# Supplementary Note: Variants of an antibody Fv against a DUF6894 domain-containing protein

Target, a DUF6894 domain-containing protein from Pseudomonadota: MPMLYFFNIIEGSVEIPDPEGTDLPSWEAAQEEAAAVVRELSREFPGRFGSRSVLEVVTGCGRRVMALPIRGHWYSLT

Starting design, an antibody Fv (H: heavy chain, L: light chain; each numbered sequentially): VH: EVQLQESGPSLVKPSQTLSLTCSVTGDSDDLYMRNWIRKFPGNKLEYMGYIYYIGRTYYNPSLKSRISITRDTSKNQYYLQLNSVTTEDTATYYCARAGDGGVLVYWGQGTTLTVSS VL: DVLMTQTPLSLPVSLGDQASISCRSSQSVFYGERPNRREWYLQKPGQSPKLLIYKISNRFSGVPDRFSGSGSGTDFTLKISRVEAEDLGVYYCFQHSHPPFTFGAGTKLELK

Backbone model:
């Protein structure tokens, strides 16, 4: 079902919100986009994120539908 | 503490391009939105646009394709370009940096720009 | 675009008065259970805007407790329990939930 998905960065009590959201056709498309955003964040900001940094995905209705750790991709290999 | 300062010309002729610089000190974190806002004579505020992490931008449709916002992370600066200005672009221009929750917490002092033939 | 309608546009007061400023959005700017992204700013002459209240009702650090915010639905309100001289200036409401982000037209708080 198509809807807006917002990809917010959450670090403890601090939020860096996605101001526009992305219109996506399904939950599965939102999951793929979330993974892509996490990879892009890790590449563009190496070392910036801690173990509690997450990308939280929220629908236009405000429902939280997933959360992905940001740091785990490349730091976990060391 | 995060501090912002606008710089650029105070006078521009109609049809020219306005270019402004925002210098940011006390903060190198490019995740937070970098914003431009202007205040017209008569105290009306207009949100102009932002540049965000990974260089993503948003521009107010009222400015259409005349506006461009760019950044130089190595200098901790970001820039406003407004093409084809008219006297209606006469305003005080502010740069602002978001904080927690995307709230516009940090503002520059503002720079007044007059467009006059 | 979300239109932010402020009332009144001019608010003459005597020092010590209670003041109330209202803002109404043309549509909801809050989705479900997410925090509402609506703020109040004060701009004094010769200064940049200063944040007073964020997310409808939270006072920003250093803002006196005589300032309070509240809201329901599309309406939200800034109250000053006892106006002091340092409170004079132009108050703006602002929404940053839906681009383009929009300000109210401003309310000038001034002495009678």
């Amino acid at each position: 079902m198509p809807m807006l998905y917002f990809f917010n960065i959450i670090e403890g009590s601090v939020e860096i919100p996605d101001p526009e959201g992305t219109d996506l056709p399904s939950w599965e498309a939102a999951q793929e986009e979330a993974a892509a955003v996490v990879r892009e964040l890790s590449r563009e900001f190496p070392g910036r994120f801690g173990s509690r940094s997450v990308l939280e995905v929220v629908t236009g209705c405000g429902r939280r539908v997933m959360a992905l750790p940001i740091r785990g991709h490349w730091y976990s290999l060391t | 503490e995060v501090q912002l300062q606008e710089s650029g010309p105070s006078l521009v002729k109609p049809s020219q391009t306005l270019s402004l610089t925002c210098s940011v000190t006390g903060d190198s974190d490019d995740l937070y939105m970098r914003n431009w806002i202007r205040k017209f004579p008569g105290n009306k505020l207009e949100y102009m646009g932002y540049i965000y992490y990974i260089g993503r931008t948003y521009y107010n449709p009222s400015l259409k394709s005349r506006i461009s916002i760019t950044r130089d992370t190595s200098k901790n600066q970001y820039y406003l370009q407004l093409n084809s200005v008219t006297t209606e672009d006469t305003a005080t221009y502010y740069c602002a940096r978001a904080g927690d929750g995307g709230v516009l917490v940090y503002w520059g002092q503002g720079t007044t720009l007059t467009v006059s033939s | 675009d979300v239109l932010m309608t402020q009332t009144p546009l001019s608010l003459p007061v005597s020092l010590g008065d209670q003041a109330s400023i209202s803002c109404r959005s043309s549509q909801s700017v809050f989705y479900g259970e997410r925090p509402n992204r609506r703020e109040w700013y004060l701009q004094k002459p010769g200064q940049s805007p200063k944040l007073l209240i964020y997310k409808i009702s939270n006072r920003f650090s250093g803002v006196p407790d005589r300032f309070s915010g509240s809201g329901s639905g599309t309406d939200f309100t800034l109250k000053i329990s006892r106006v002091e001289a340092e409170d004079l200036g132009v108050y703006y409401c602002f929404q940053h939930s839906h681009p383009p982000f929009t300000f109210g037209a401003g309310t000038k708080l001034e002495l009678k």

All structures and binding outcomes below are computed estimates, not measurements, and would need experimental confirmation.

## 1. H:D29N with L:Y31A

This variant combined H:D29N in CDR-H1 with L:Y31A in CDR-L1, and was less likely to bind than the starting design, by the model. H:Asp29 had formed a salt bridge with target Arg48, whereas H:Asn29 made only slight contact with it. L:Tyr31 had packed against target Gly60, and L:Ala31 largely lost that contact. Asparagine carries no charge to pair with arginine, which probably contributed, but the two substitutions were not separated. Neither was kept.

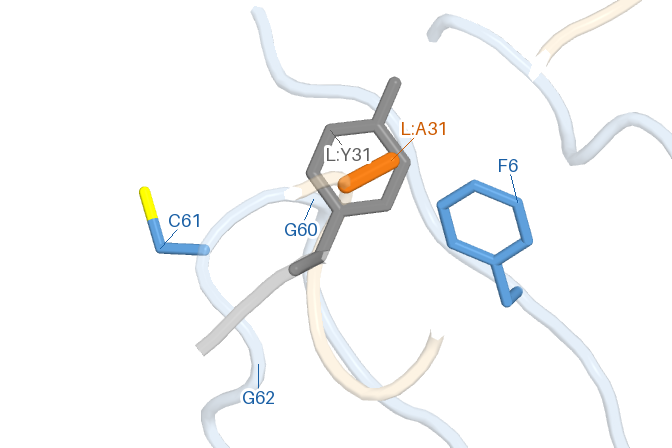
Close-up of L:Y31A, with the old side chain in gray, the new one in orange and target residues Phe6, Gly60, Cys61 and Gly62 in blue. Each close-up shows one of several predicted models, with close polar atoms joined by dashes; the discussion ignores those that don't recur across predictions.

## 2. H:Y52V, H:Y53I, H:D100N and L:R34F

Four substitutions were made together: H:Y52V and H:Y53I in CDR-H2, H:D100N in CDR-H3 and L:R34F in CDR-L1. Predicted affinity fell sharply, and the starting design remained the best design so far. H:Tyr52 had packed on target Ile16 and Pro19 and hydrogen-bonded to the backbone of Pro17; H:Val52 held no lasting contact. H:Ile53 kept target Phe45 but lost Leu41. H:Asn100 still packed on target Val14 and bonded to the Glu15 backbone, and L:34 had little contact either way. The lost tyrosine contacts are a plausible cause, though no single substitution can be blamed.

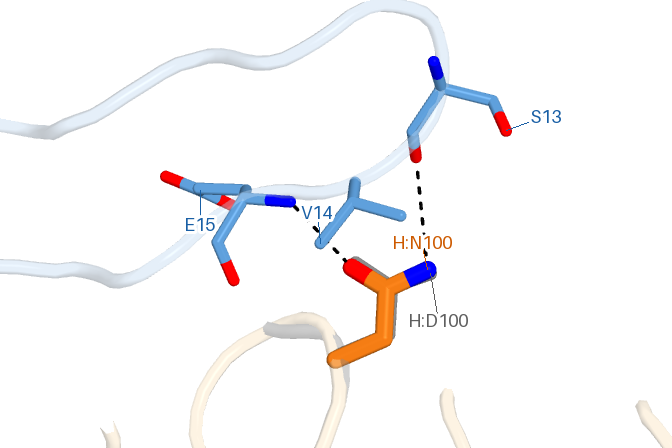
Close-up of H:D100N with target residues Ser13, Val14 and Glu15.

## 3. L:F101I

The single substitution L:F101I, in CDR-L3, was predicted to diminish binding relative to the starting design, and was not carried forward. Both L:Phe101 and L:Ile101 packed on target Pro19. Elsewhere, H:Met33 gained packing on target Pro17 while H:Tyr52 lost its packing on Pro19. Isoleucine is greasy but lacks an aromatic face to lay against proline, which may explain the drop; the contacts alone do not settle it.

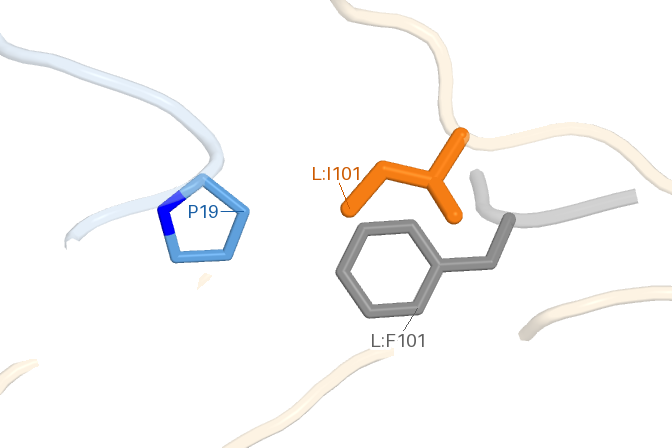
Close-up of L:F101I with target residue Pro19.

## 4. H:G102N

In CDR-H3, H:G102N was made alone, and the modelled interaction became stronger than that of the starting design. This variant became the best design so far. H:Gly102 had only grazed target Glu15 and Pro17. The side chain of H:Asn102 packed on Pro17 and hydrogen-bonded to its backbone, an interaction that glycine, having no side chain, could not offer. Other contacts appeared too, including a salt bridge between H:Arg71 and target Glu44, and may have helped.

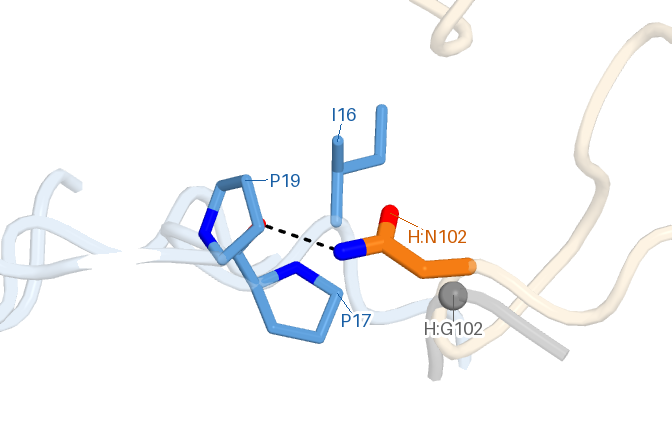
Close-up of H:G102N with target residues Ile16, Pro17 and Pro19.

## 5. H:I54F with L:P99L

Here H:I54F in CDR-H2 was paired with L:P99L in CDR-L3. The pair was predicted to boost binding over the best design so far, and both substitutions were kept. H:Ile54 had packed on target Glu40 and Leu41, on a helix; H:Phe54 covered these and Glu44. L:Pro99 had made slight contact with target Pro19 and Glu20, and L:Leu99 packed on Glu20. Larger hydrophobic side chains probably buried more surface, including the carbon chains of the glutamates. The gain came despite the loss of H:Tyr52's hydrogen bonds to the backbones of target Ile16 and Asp18, and it cannot be divided between the two substitutions.

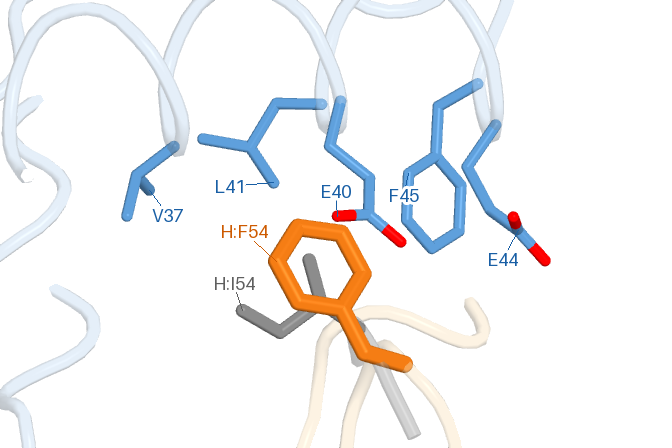
Close-up of H:I54F with target residues Val37, Glu40, Leu41, Glu44 and Phe45.

## 6. H:Y52Q, H:D100S, L:G32E and L:R37F

This variant joined H:Y52Q in CDR-H2, H:D100S in CDR-H3, and L:G32E and L:R37F in CDR-L1. It was more likely to bind than the best design so far, by the model, and all four substitutions were carried forward. H:Ser100 preserved what H:Asp100 had done, packing on target Val14 and hydrogen-bonding to the Glu15 backbone. L:Phe37 packed on target Pro17, as L:Arg37 had. H:Gln52 made weaker contact than H:Tyr52, which had packed on Pro19, and L:Glu32 had no steady contact. Serine removes a negative charge close to acidic Glu15, a possible benefit, but the contacts do not show which substitution mattered.

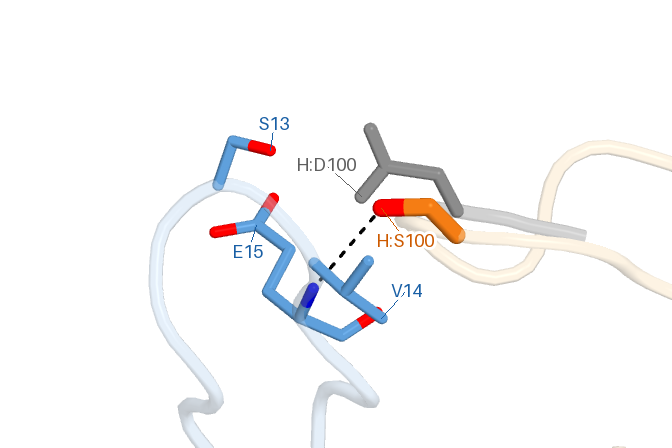
Close-up of H:D100S with target residues Ser13, Val14 and Glu15.

## 7. H:S100L with L:R34W

H:S100L in CDR-H3 was combined with L:R34W in CDR-L1, and predicted affinity fell. The best design so far was unchanged. H:Leu100 packed on target Val14 and Glu15, but the hydrogen bond from H:Ser100 to the Glu15 backbone was gone; a leucine side chain cannot make one. L:Arg34 had packed on target Phe6, while L:Trp34 only brushed Asn8. A salt bridge from L:Lys55 to Glu15 also disappeared. The lost polar contacts around Glu15 are a likely factor, with the two substitutions unresolved.

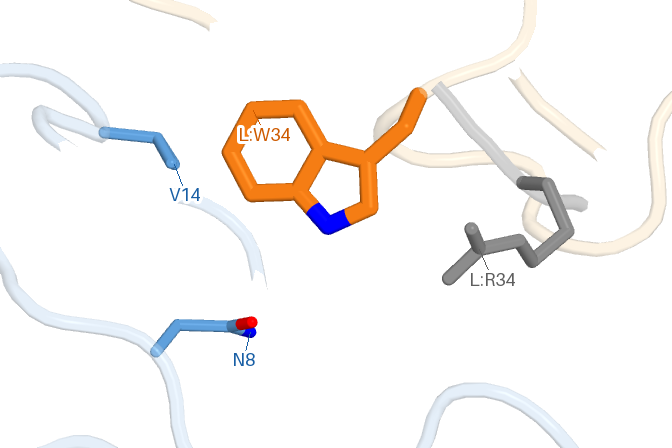
Close-up of L:R34W, the old binder laid onto the new pose, with target residues Asn8 and Val14.

## 8. H:D29A with H:L31F

Two CDR-H1 substitutions, H:D29A and H:L31F, were tested together; the modelled interaction weakened, and neither was kept. H:Ala29 lost the salt bridge that H:Asp29 made with target Arg48. H:Leu31 had packed on target Ile9, Ile16, Phe45 and Phe49, whereas H:Phe31 packed on Ile16, Phe45 and Arg48. Removing the charge opposite arginine is again a reasonable explanation, though the altered packing at H:31 may have contributed.

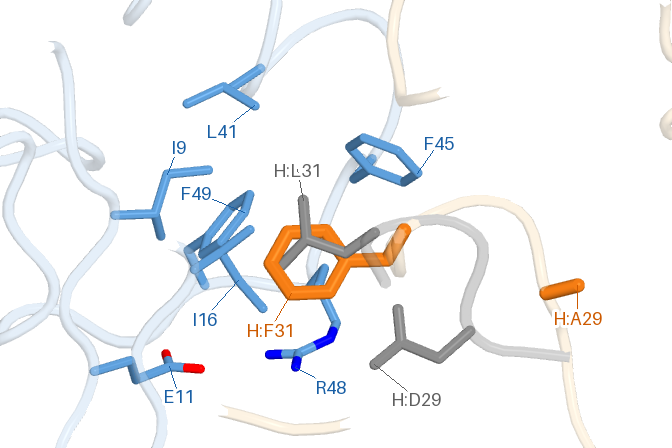
Close-up of H:L31F and H:D29A with target residues Ile9, Glu11, Ile16, Leu41, Phe45, Arg48 and Phe49.

## 9. H:D30E, H:Y32F, H:Y50F and H:Y53F

The substitutions were H:D30E and H:Y32F in CDR-H1, and H:Y50F and H:Y53F in CDR-H2. Together they left predicted binding about level with the best design so far, which was retained. Every original packing contact survived: position H:30 on target Phe45, H:32 on Ile16, H:50 on Pro19, and H:53 on Ile9, Leu41 and Phe45. The aromatic rings, rather than the tyrosine hydroxyls, therefore seem to do most of the work, unless small opposing effects cancelled.

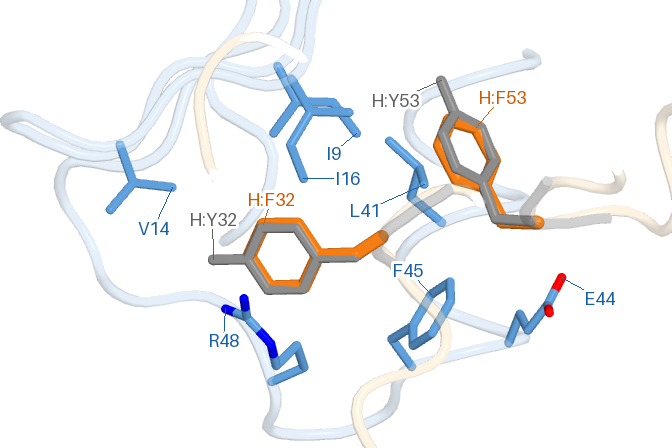
Close-up of H:Y53F and H:Y32F with target residues Ile9, Val14, Ile16, Leu41, Glu44, Phe45 and Arg48.

## 10. H:R56H with L:E33T

With H:R56H in CDR-H2 and L:E33T in CDR-L1, there was no appreciable change in predicted affinity, and the best design so far stood. H:Arg56 had lightly touched target Glu33 and Val37; H:His56 instead hydrogen-bonded to Glu20. L:Glu33 had skimmed target Cys61 and Gly62, while L:Thr33 packed on Val58 and Gly62. The contacts do not explain why these additions brought no gain.

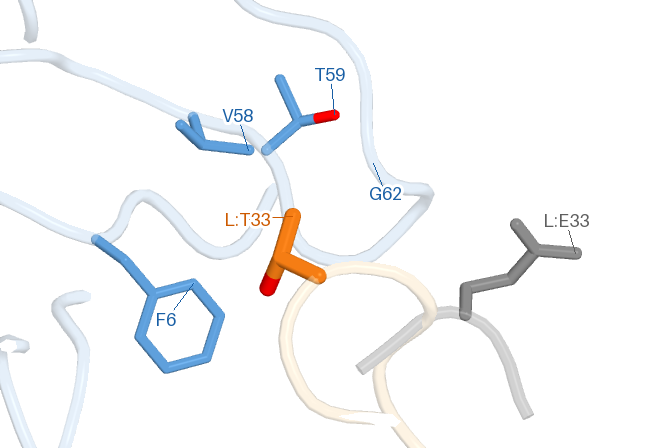
Close-up of L:E33T, the old binder laid onto the new pose, with target residues Phe6, Val58, Thr59 and Gly62.

## 11. L:E33S

L:E33S, made alone in CDR-L1, was predicted to bind about as well as the best design so far and was not adopted. L:Ser33 packed on target Val58 and Gly62, where L:Glu33 had made only loose contact. The original glutamate appears dispensable, consistent with its weak contacts.

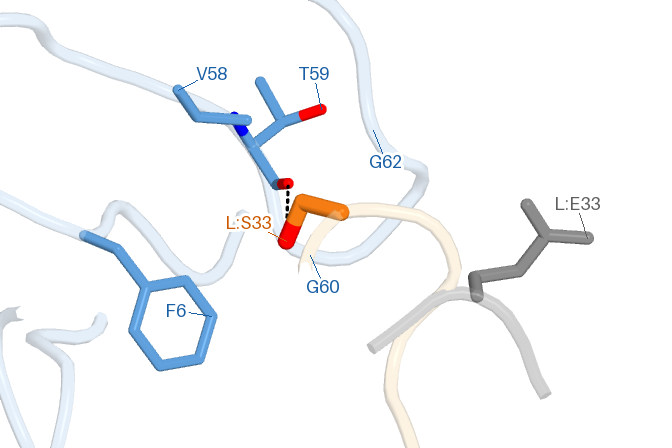
Close-up of L:E33S, the old binder laid onto the new pose, with target residues Phe6, Val58, Thr59, Gly60 and Gly62.

## 12. H:F54L

H:F54L, in CDR-H2, gave essentially the same modelled binding as the best design so far, so H:Phe54 stayed. The phenylalanine had packed on target Val37, Glu40 and Leu41. H:Leu54 packed on Glu40, Leu41 and Glu44, and its backbone hydrogen-bonded to Glu44. Both side chains are large and hydrophobic, which seems to be enough here. The salt bridge between L:Lys55 and target Glu15 was lost without a net penalty.

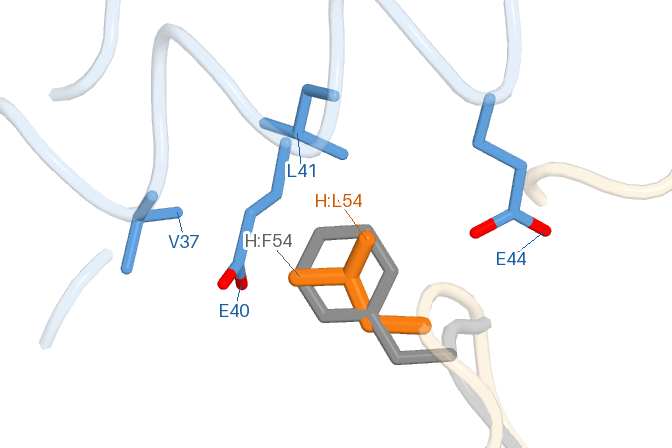
Close-up of H:F54L with target residues Val37, Glu40, Leu41 and Glu44.

## 13. L:R34M

For L:R34M, in CDR-L1, predicted affinity held steady against the best design so far, and the substitution was not taken up. L:Arg34 had packed on target Phe6; L:Met34 kept no steady contact. That packing therefore seems to add little.

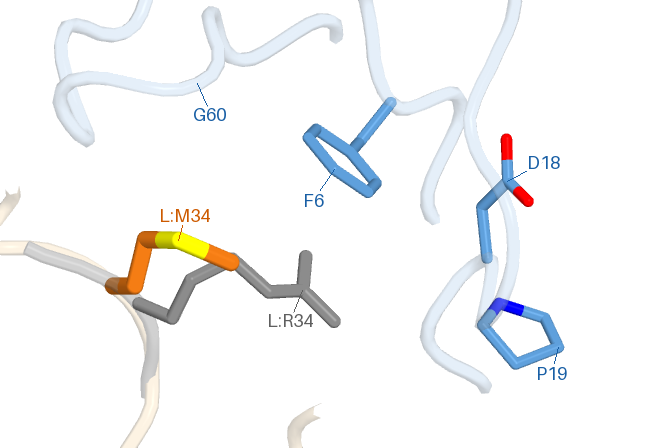
Close-up of L:R34M with target residues Phe6, Asp18, Pro19 and Gly60.

## 14. L:F37A

L:F37A, also in CDR-L1, was neither more nor less likely to bind than the best design so far, by the model, and L:Phe37 was retained. L:Ala37 lost the packing on target Pro17. In its place L:Arg34 packed on Pro17 and H:Gln52 on Pro19, which may have compensated.

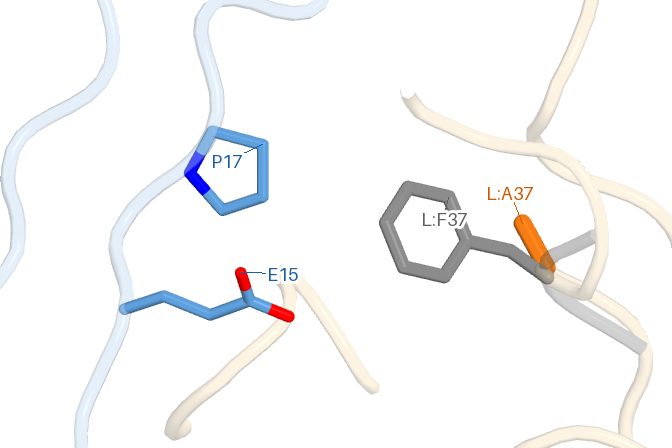
Close-up of L:F37A with target residues Glu15 and Pro17.

## 15. H:Y53G

H:Y53G, a single substitution in CDR-H2, was predicted to diminish binding, and the best design so far was kept. H:Tyr53 had packed on target Ile9, Leu41 and Phe45; H:Gly53 merely grazed Phe45. Glycine has no side chain to fill this hydrophobic site, the likely reason for the loss.

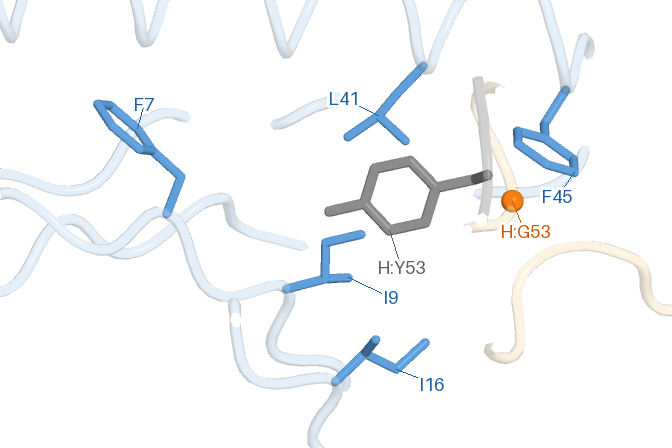
Close-up of H:Y53G with target residues Phe7, Ile9, Ile16, Leu41 and Phe45.

## Overall best design

The best design overall was the variant from section 6, carrying H:Y52Q, H:I54F, H:D100S, H:G102N, L:G32E, L:R37F and L:P99L. Its predicted binding was far better than that of the starting design.

Overall best design: VH: EVQLQESGPSLVKPSQTLSLTCSVTGDSDDLYMRNWIRKFPGNKLEYMGYIQYFGRTYYNPSLKSRISITRDTSKNQYYLQLNSVTTEDTATYYCARAGSGNVLVYWGQGTTLTVSS VL: DVLMTQTPLSLPVSLGDQASISCRSSQSVFYEERPNFREWYLQKPGQSPKLLIYKISNRFSGVPDRFSGSGSGTDFTLKISRVEAEDLGVYYCFQHSHLPFTFGAGTKLELK

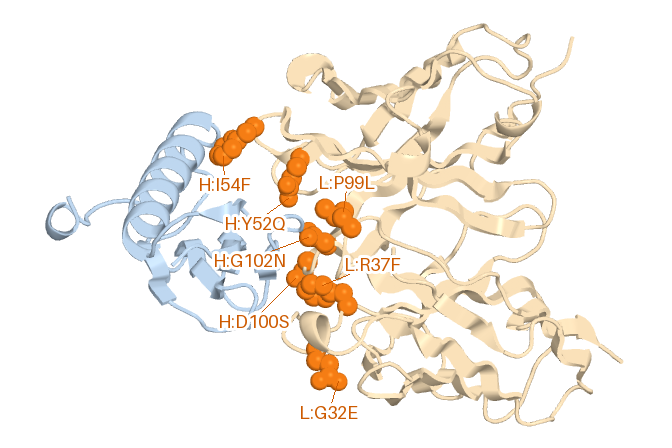
The whole final complex, with the target in pale blue, the binder in pale orange and the side chains that differ from the start as orange spheres.

## What this target wants from a binder

The predictions favored an aromatic side chain at H:53, against the hydrophobic site formed by target Ile9, Leu41 and Phe45. Phenylalanine was tolerated there among other changes, and glycine alone was costly. Beside it, H:54 favored a large hydrophobic residue along the helix, with phenylalanine and leucine equivalent. An acidic residue at H:29 suited target Arg48; both variants that removed it did worse, though each carried a second substitution.

Around target Glu15 and Pro17, side chains that hydrogen-bond to the backbone looked useful. Asparagine at H:102 had the clearest support, having been tested alone. Serine at H:100 belonged to an improved combination, and leucine there to a weakened one. At L:101, phenylalanine was favored over isoleucine against Pro19.

L:33, L:34 and L:37 appeared more forgiving: serine, methionine and alanine, respectively, changed little when tested singly. What the predictions advise against is emptying the hydrophobic site at H:53, and, less certainly, removing the charge opposite Arg48 or the hydrogen-bonding side chain at H:100.